The target is an antitoxin, and the site in question is a patch of its surface formed by helices and the loops around them. The binder is an antibody Fv, made of a heavy and a light variable domain.

Target sequence: MDYKERITASASVMLGKPVIRGTRVTVALLLEKLSEGVTIQELLEAYPHLAKEDILAALSYSADVISREELIES

Starting design: VH: QVQLVQSGAEVKKPGASVKVSCKASGYTSTDNVSHWVRQAPGQGLEWMGQISMSNGNTKYAPRLQDRVTMTRDTSTSTVYMELSSLRSEDTAVYYCAREEMFGEVENSGLQYWGQGTTVTVSS VL: DVVMTQSPLSLPVTLGQPASISCKSSQSLLNIFGNTNLNWFQQRPGQSPRRLIYKASNRASGVPDRFSGSGSGTDFTLKISRVEAEDVGVYYCMQNLKAPYTFGQGTRLEIK

Predicted structure:
């Protein structure tokens, strides 16, 4: 779960949203597509500049973020 | 304006290798993919492979994967294509091209093309 | 591999008249974002290829509006509304849905 080399956030890129390093592809978009049933292979076809490790880094980052959040009950 | 400038013509013997360079000038982000496409005399276009400028990841055409190597130098915005074990049928004009990735879901196709590098393989 | 088939392979046209080139793919070029990964290129004699159309119908910057692309799924068309002398060359369609990227055989446009 070492996403630090692959996930960045900078105010000058996608308004500071977490992205794959060197690209404008947000972690949020990758998660959204995966949640829709899109496969990792289909993502890699649509993003020829990404590697499988980038997709895995997005998942690892998200798991880390969620592990630090508390679910708010309504 | 982006320009792609390739190295000069090469004449090689069968069995040798050739390394062609392609340097981008003008403003260019690292969010792009460099491609190599060749054209034998009087023939159509053949895609050889690609390299991501952001991470160096490569994909090669299956027919060439055992003989082609692509590398990049991000500090000079330059890509290299090396083709080994040259044969007479490798005689062609070799083009570099760049595919820019726009926004989150857009790509430009092969928007920018180099001037081409003629490689002649003869005994 | 995705096979790209162009027709006609030779297209003589009278100056000022329209021209149309067909390209068919062996499978749909639609990706997960709803984009159609079909491109058209022009190669003038002695020159590098030049991008004309991307995503089936989007005209590239600097391309005259007499060029248009259309189609979806597996059937695509490049149209030139009024052929000019500078349009002489070979036209290629290309898919960038998945590697290896593949081109049609080319269509040679000539002024008759």
């Amino acid at each position: 779960m070492d996403y630090k080399e692959r996930i960045t956030a900078s105010a000058s890129v996608m308004l500071g949203k977490p992205v794959i390093r060197g690209t404008r592809v947000t972690v949020a978009l990758l998660l959204e597509k995966l949640s829709e049933g899109v496969t990792i292979q289909e993502l890699l076809e649509a993003y020829p500049h990404l590697a499988k490790e980038d997709i895995l880094a997005a998942l690892s980052y998200s798991a880390d973020v969620i592990s630090r959040e508390e679910l708010i009950e309504s | 304006q982006v320009q792609l400038v390739q190295s000069g013509a090469e004449v090689k013997k069968p069995g040798a290798s050739v390394k062609v360079s392609c340097k981008a000038s003008g403003y260019t982000s690292t969010d792009n993919v460099s491609h190599w496409v060749r054209q034998a005399p009087g023939q159509g276009l053949e895609w050889m492979g690609q390299i991501s400028m952001s991470n160096g990841n490569t994909k090669y055409a299956p027919r060439l994967q055992d003989r082609v190597t692509m590398t990049r130098d991000t500090s000079t915005s330059t890509v290299y294509m090396e083709l080994s074990s040259l044969r007479s049928e490798d005689t062609a004009v070799y083009y570099c091209a760049r595919e820019e990735m726009f926004g989150e879901v857009e790509n430009s196709g092969l928007q920018y093309w180099g001037q081409g590098t003629t490689v002649t393989v003869s005994s | 591999d995705v096979v790209m088939t162009q027709s006609p392979l030779s297209l003589p046209v009278t100056l000022g008249q329209p021209a149309s080139i067909s390209c068919k793919s062996s499978q749909s070029l639609l990706n997960i974002f709803g984009n159609t990964n079909l491109n058209w290129f022009q190669q003038r004699p002695g020159q590098s290829p030049r991008r004309l159309i991307y995503k089936a119908s989007n005209r590239a910057s600097g391309v005259p509006d007499r060029f248009s692309g259309s189609g979806s799924g597996t059937d695509f068309t490049l149209k030139i509304s009024r052929v000019e002398a500078e349009d002489v060359g070979v036209y290629y369609c290309m898919q960038n849905l998945k590697a290896p990227y593949t081109f049609g055989q080319g269509t040679r446009l000539e002024i008759k």

All structures and binding changes described here are computed predictions rather than measurements. Numbering runs sequentially along each chain, not by an antibody scheme. Antibody residues are labelled heavy or light, and unlabelled residues belong to the target.

In the starting design, the target loop carrying P48 and H49 is surrounded by heavy V33, S52, N55 and M101. Heavy D31 reaches a second loop at T23 and R24, and heavy E104 hydrogen-bonds to T26. The light chain lies against the region around K33, V38, E45 and A46.

## Heavy V105I

The first variant adds one carbon to heavy V105, a CDR-H3 residue that only grazes L29 and Y47. Predicted affinity is essentially unchanged. Isoleucine makes the same faint contacts, so the extra carbon apparently finds little to bury. Elsewhere, heavy D31 loses its hydrogen bond to the R24 backbone. The starting design is retained.

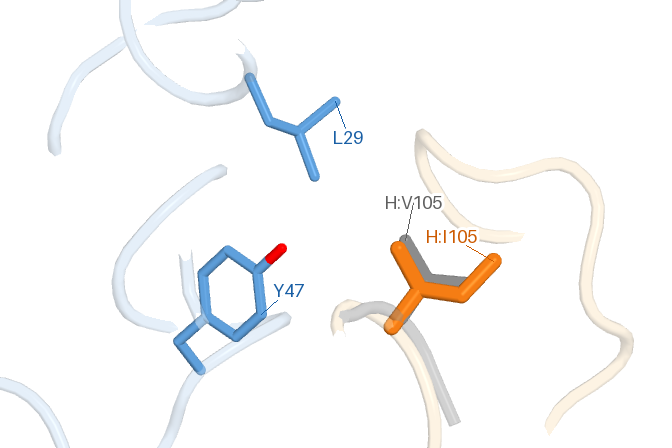
Heavy V105I beside target L29 and Y47, with the old side chain in gray, the new one in orange and target residues in blue. In every panel, a dashed line is a polar contact in that particular model; the text goes by what most predictions agree on, which may be fewer bonds.

## Heavy G103L

Heavy G103, also in CDR-H3, lies just within reach of R24. With leucine in its place, the modelled interaction is about as strong as before. The new side chain hardly engages R24 either. Heavy N107 gains a backbone hydrogen bond with A46 while heavy E104 loses a bond to T26, changes that may offset each other. Glycine stays.

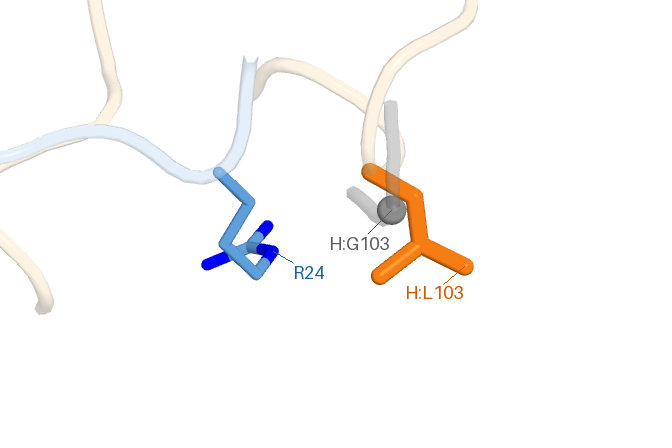
Heavy G103L shown with target R24.

## Heavy D31E

In CDR-H1, heavy D31 rests against T23 and hydrogen-bonds to H49 and the backbone of R24. Glutamate keeps its charge and adds a methylene group. Predicted affinity increases, making this the best design so far.

Heavy E31 preserves those contacts, packs against H49 and forms a salt bridge with R24. The longer side chain probably brings the carboxylate within reach of the arginine's positive charge. The replacement is carried forward.

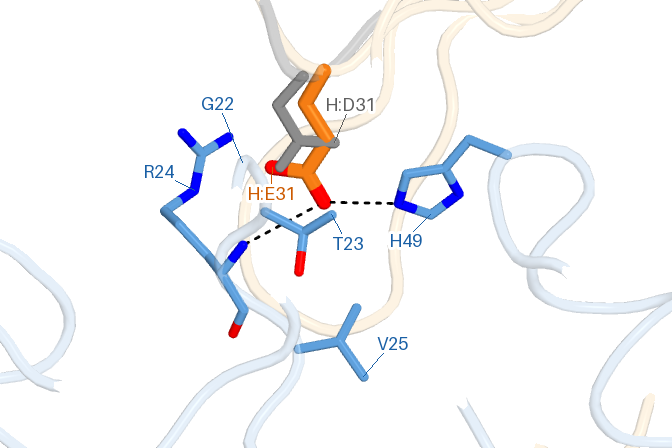
Heavy D31E among target T23, R24 and H49.

## Light I32R

Light I32 in CDR-L1 makes nonpolar contacts with V38, L43 and A46. This variant exchanges it for arginine, which is long and positively charged. The modelled interaction gets stronger, and light I32R joins heavy D31E in the best design so far.

The arginine lies along V38 and E42, forms a salt bridge with E42, and hydrogen-bonds to the backbone of E36 and G37. It seems to suit this mixed surface because its hydrocarbon stem can pack while its tip reaches polar partners. CDR-H3 may also contribute, since heavy M101 now meets Y47, and heavy E106 and N107 engage A46.

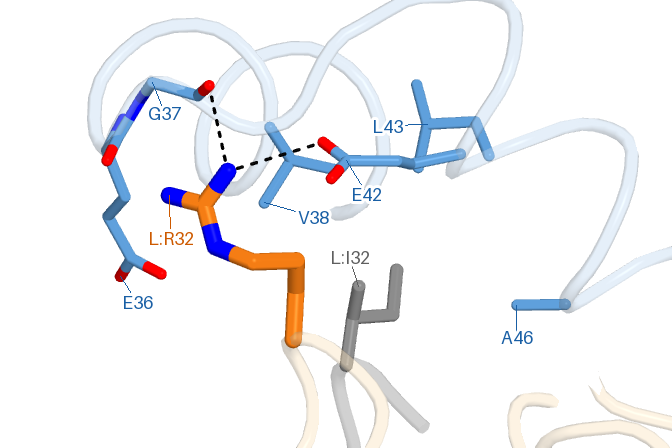
Light I32R with target E36, G37, V38, E42, L43 and A46.

## Light F33A

The neighbouring light F33 sets its ring against K33, A46 and Y47. Cutting it back to alanine leaves predicted affinity about where it was. Only a slight contact with K33 remains, and light R32 loses its bond to the E36 backbone. The contacts do not explain why these losses cost so little, a reminder that visible packing need not mean a large contribution. Phenylalanine is kept.

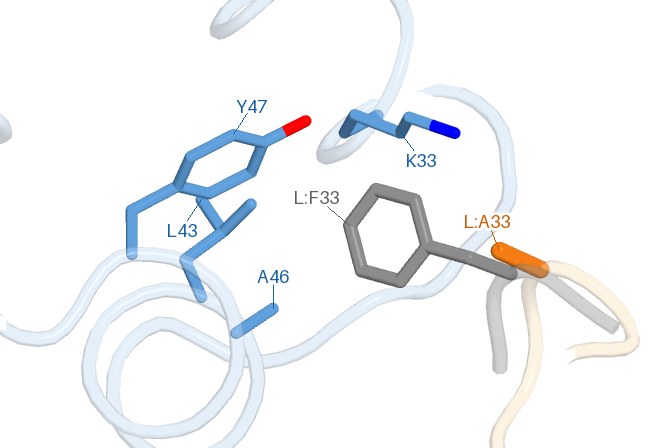
Light F33A near target K33, L43, A46 and Y47.

## Heavy Q50N

Heavy Q50 in CDR-H2 hydrogen-bonds to the P48 backbone in the starting design, but only brushes P48 in the best design so far. Shortening it to asparagine makes no appreciable difference to the modelled interaction. The smaller amide is similarly peripheral, so there is probably little to gain or lose. Glutamine remains.

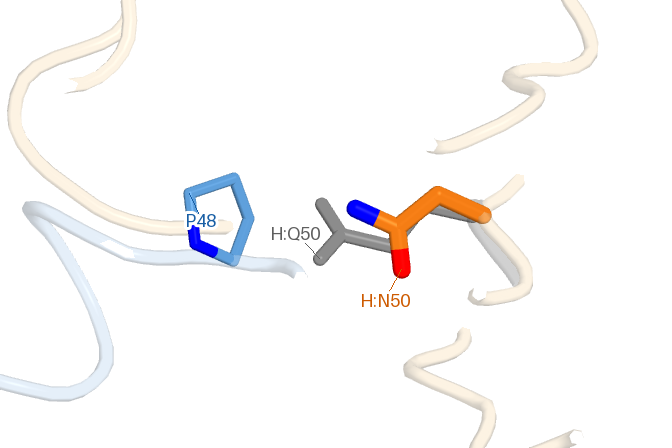
Heavy Q50N next to target P48.

## Heavy E31T

Heavy E31 touches T23 and H49 and holds R24 through a salt bridge and a hydrogen bond to its backbone. Here it becomes threonine, which is short, branched and neutral. Predicted affinity decreases. Threonine still sits against T23 and H49 but makes neither link to R24, suggesting that packing alone cannot do the glutamate's job. The replacement is dropped.

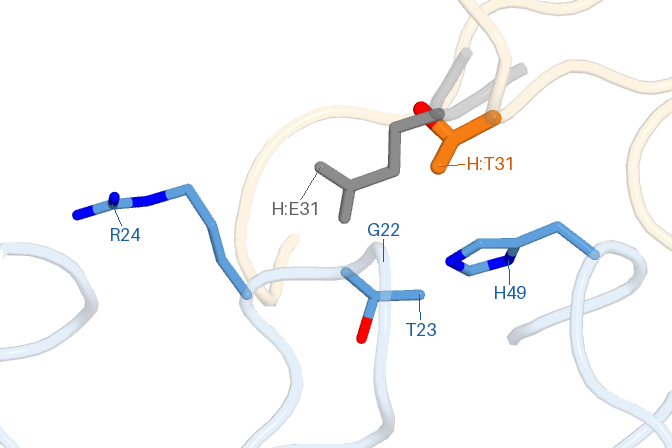
Heavy E31T with target G22, T23, R24 and H49.

## Heavy N55S

Serine replaces heavy N55, a CDR-H2 residue that hydrogen-bonds to the backbone of H49. The strength of the modelled interaction holds roughly steady. Serine loses that bond and only skims H49 and A51, while light F33 picks up contact with V38. The bond may be worth little on balance, as is common when water can satisfy the same groups. Asparagine is retained.

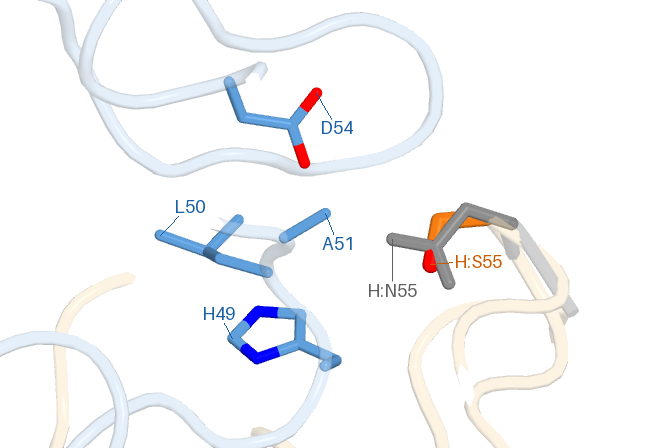
Heavy N55S alongside target H49, L50, A51 and D54.

## Heavy E106I

Heavy E106 in CDR-H3 leans on A46 and Y47, and this variant offers those residues a nonpolar isoleucine. The modelled interaction gets weaker, so glutamate stays.

Isoleucine touches the same pair, and heavy E104 and light F33 even gain some packing. However, heavy N107 loses its backbone hydrogen bond and packing with A46, and heavy S52 no longer packs against H49. A side chain that branches close to the backbone may shift the loop at its neighbours' expense.

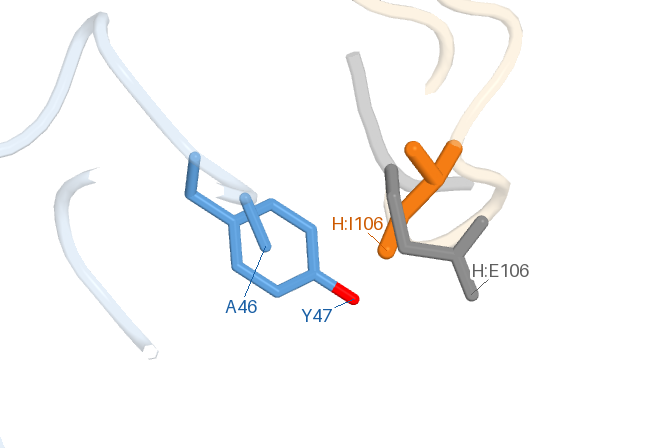
Heavy E106I against target A46 and Y47.

## Heavy V105E

Heavy V105, now in marginal contact with Y47 alone, is changed to glutamate. Predicted affinity shows no real change. Glutamate is just as loosely associated with Y47, and light F33 gains contact with V38. Since valine, isoleucine and glutamate all fare alike, this side chain probably matters little to the interface. Valine is kept.

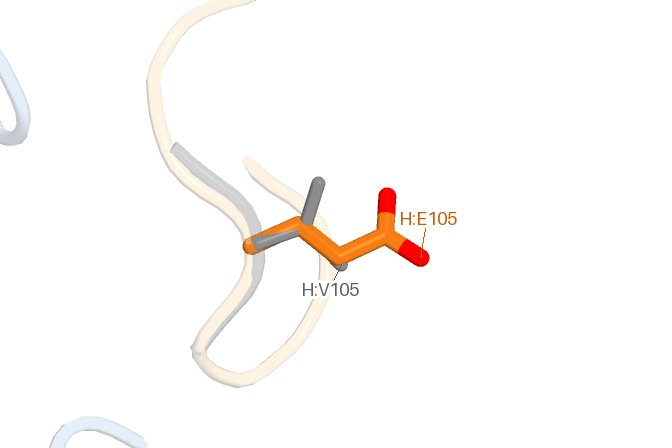
Heavy V105E, with no target residue close enough to be drawn.

## Heavy E31N

Asparagine, a shorter and neutral amide, takes the place of heavy E31, which bonds to R24 and lies against T23 and H49. The result is a decrease in predicted affinity. Of those contacts, only the packing with T23 survives. As with threonine, the likely cause is that a polar group without glutamate's charge and reach fails to hold R24. Glutamate remains in place.

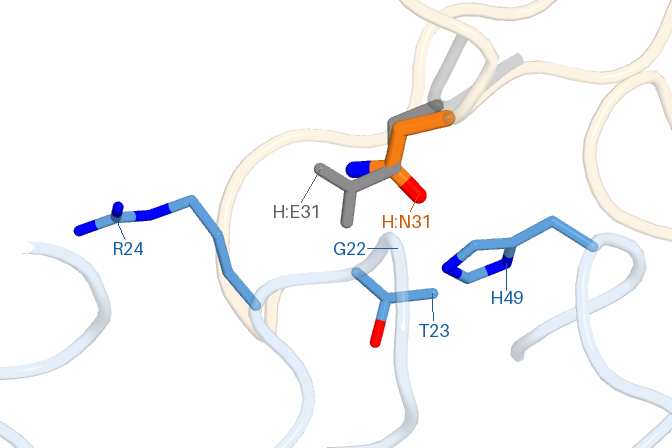
Heavy E31N near target G22, T23, R24 and H49.

## Heavy S52L

The small heavy S52 in CDR-H2 nestles against H49 and hydrogen-bonds to its backbone. When it becomes leucine, the modelled interaction gets far weaker, and the variant is set aside.

Leucine still touches H49 but cannot make the hydrogen bond, and the antibody shifts on the target. Heavy E31 loses its salt bridge, heavy V33 its packing with P48, and heavy N55 its bond to H49. New contacts from heavy Q50 and S54 do not compensate. The position appears to have room for a small hydroxyl side chain but not a bulky one.

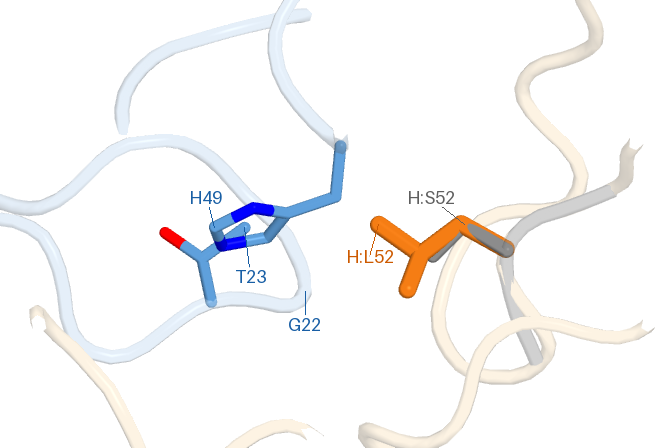
Heavy S52L with target G22, T23 and H49, the previous binder superimposed on the new pose.

## Heavy S54L

Two positions along, heavy S54 also hydrogen-bonds to the H49 backbone in the best design so far, and it too is replaced by leucine. Predicted affinity increases, and the replacement is carried forward with heavy D31E and light I32R.

Leucine gives up the hydrogen bond but spreads across G22, T23 and H49, while light F33 gains contact with V38 and L43. The added buried surface probably outweighs the lost bond. The same replacement can thus have opposite effects within one loop, presumably depending on the space available.

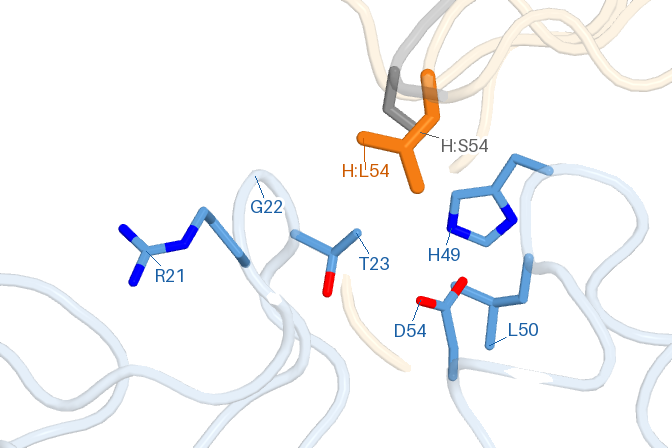
Heavy S54L among target R21, G22, T23, H49 and L50.

## Heavy N107L

Heavy N107 in CDR-H3 hydrogen-bonds to the backbone of E45, pairs its own backbone with that of A46, and rests on A46 and P48. Leucine is similar in shape but nonpolar. This replacement weakens the modelled interaction and is not kept. Leucine retains only the contact with P48, and light F33 loses its packing with V38. The amide seems to secure this part of the loop to the target's backbone.

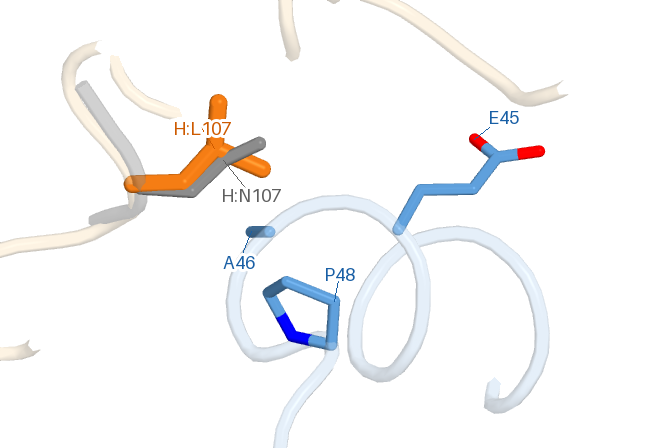
Heavy N107L beside target E45, A46 and P48.

## Heavy E31R

At this stage heavy E31 lies against T23 and hydrogen-bonds to the R24 backbone, although the model no longer shows the salt bridge. Arginine reverses its charge. Predicted affinity decreases sharply, and glutamate stays. The variant cannot be placed reliably on the target, so its contacts are unknown. Repulsion from R24, perhaps with crowding, is a plausible cause.

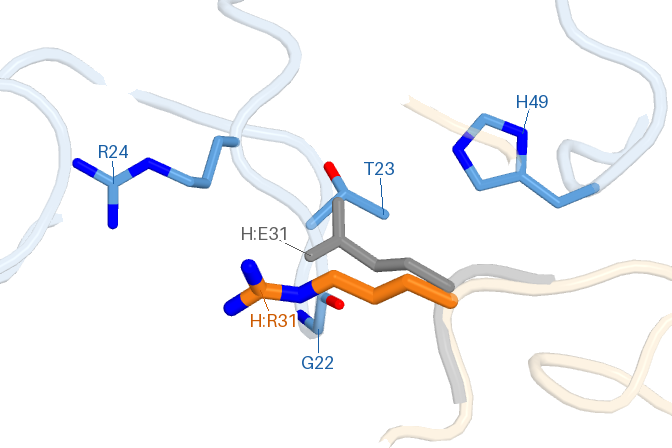
Heavy E31R overlaid on the earlier design's pose, with target G22, T23, R24 and H49.

## Heavy Q50R

Heavy Q50, which scarcely reaches P48, is lengthened to arginine. The modelled interaction becomes much weaker, and glutamine is retained. Arginine does pack against P48, and heavy E106 gains Y47, while light K98 loses contact with E45. These small changes do not account for so large a drop. One possibility is that a bulky, charged group is hard to accommodate where either neutral amide fits.

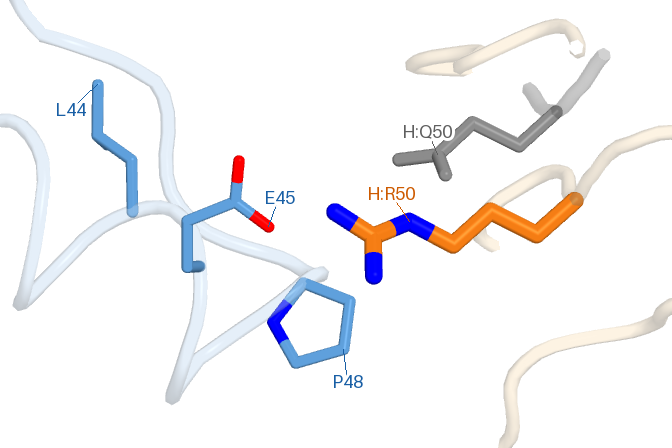
Heavy Q50R with target L44, E45 and P48.

## The resulting design

The best design overall combines heavy D31E + heavy S54L + light I32R, and its predicted affinity is far higher than that of the starting design.

Final sequence: VH: QVQLVQSGAEVKKPGASVKVSCKASGYTSTENVSHWVRQAPGQGLEWMGQISMLNGNTKYAPRLQDRVTMTRDTSTSTVYMELSSLRSEDTAVYYCAREEMFGEVENSGLQYWGQGTTVTVSS VL: DVVMTQSPLSLPVTLGQPASISCKSSQSLLNRFGNTNLNWFQQRPGQSPRRLIYKASNRASGVPDRFSGSGSGTDFTLKISRVEAEDVGVYYCMQNLKAPYTFGQGTRLEIK

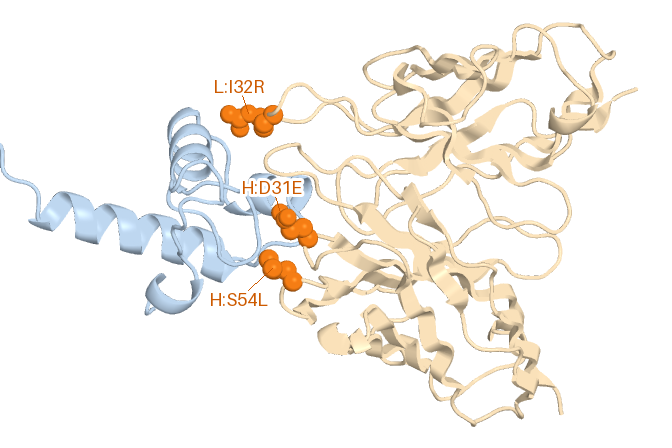
The whole final complex, with the target in pale blue, the binder in pale orange and the side chains of heavy D31E + heavy S54L + light I32R as orange spheres.

The final interface is modelled with confidence and centres on the target's P48 and H49. Heavy V33 and M101 provide nonpolar packing there, while heavy S52 and N55 bond to the H49 backbone. The predictions favor a small hydrogen-bonding residue at heavy 52 and a larger hydrophobic one at heavy 54, where leucine spans G22, T23 and H49.

Around this centre, they favor an acid at heavy 31 beside R24, preferably glutamate, and arginine at light 32 to reach E42 and the nearby backbone. In CDR-H3, glutamate at heavy 106 and asparagine at heavy 107 fare better than the hydrophobic alternatives tried. Heavy E104 bonds to T26 and Y47, though no variant tests its importance.

Heavy 55, 103 and 105 and light 33 tolerate the replacements tried without benefiting from them. The changes to avoid, according to the predictions, are short neutral residues at heavy 31, hydrophobic replacements at heavy 106 and 107, and above all bulk at heavy 52 or arginine at heavy 31 or 50.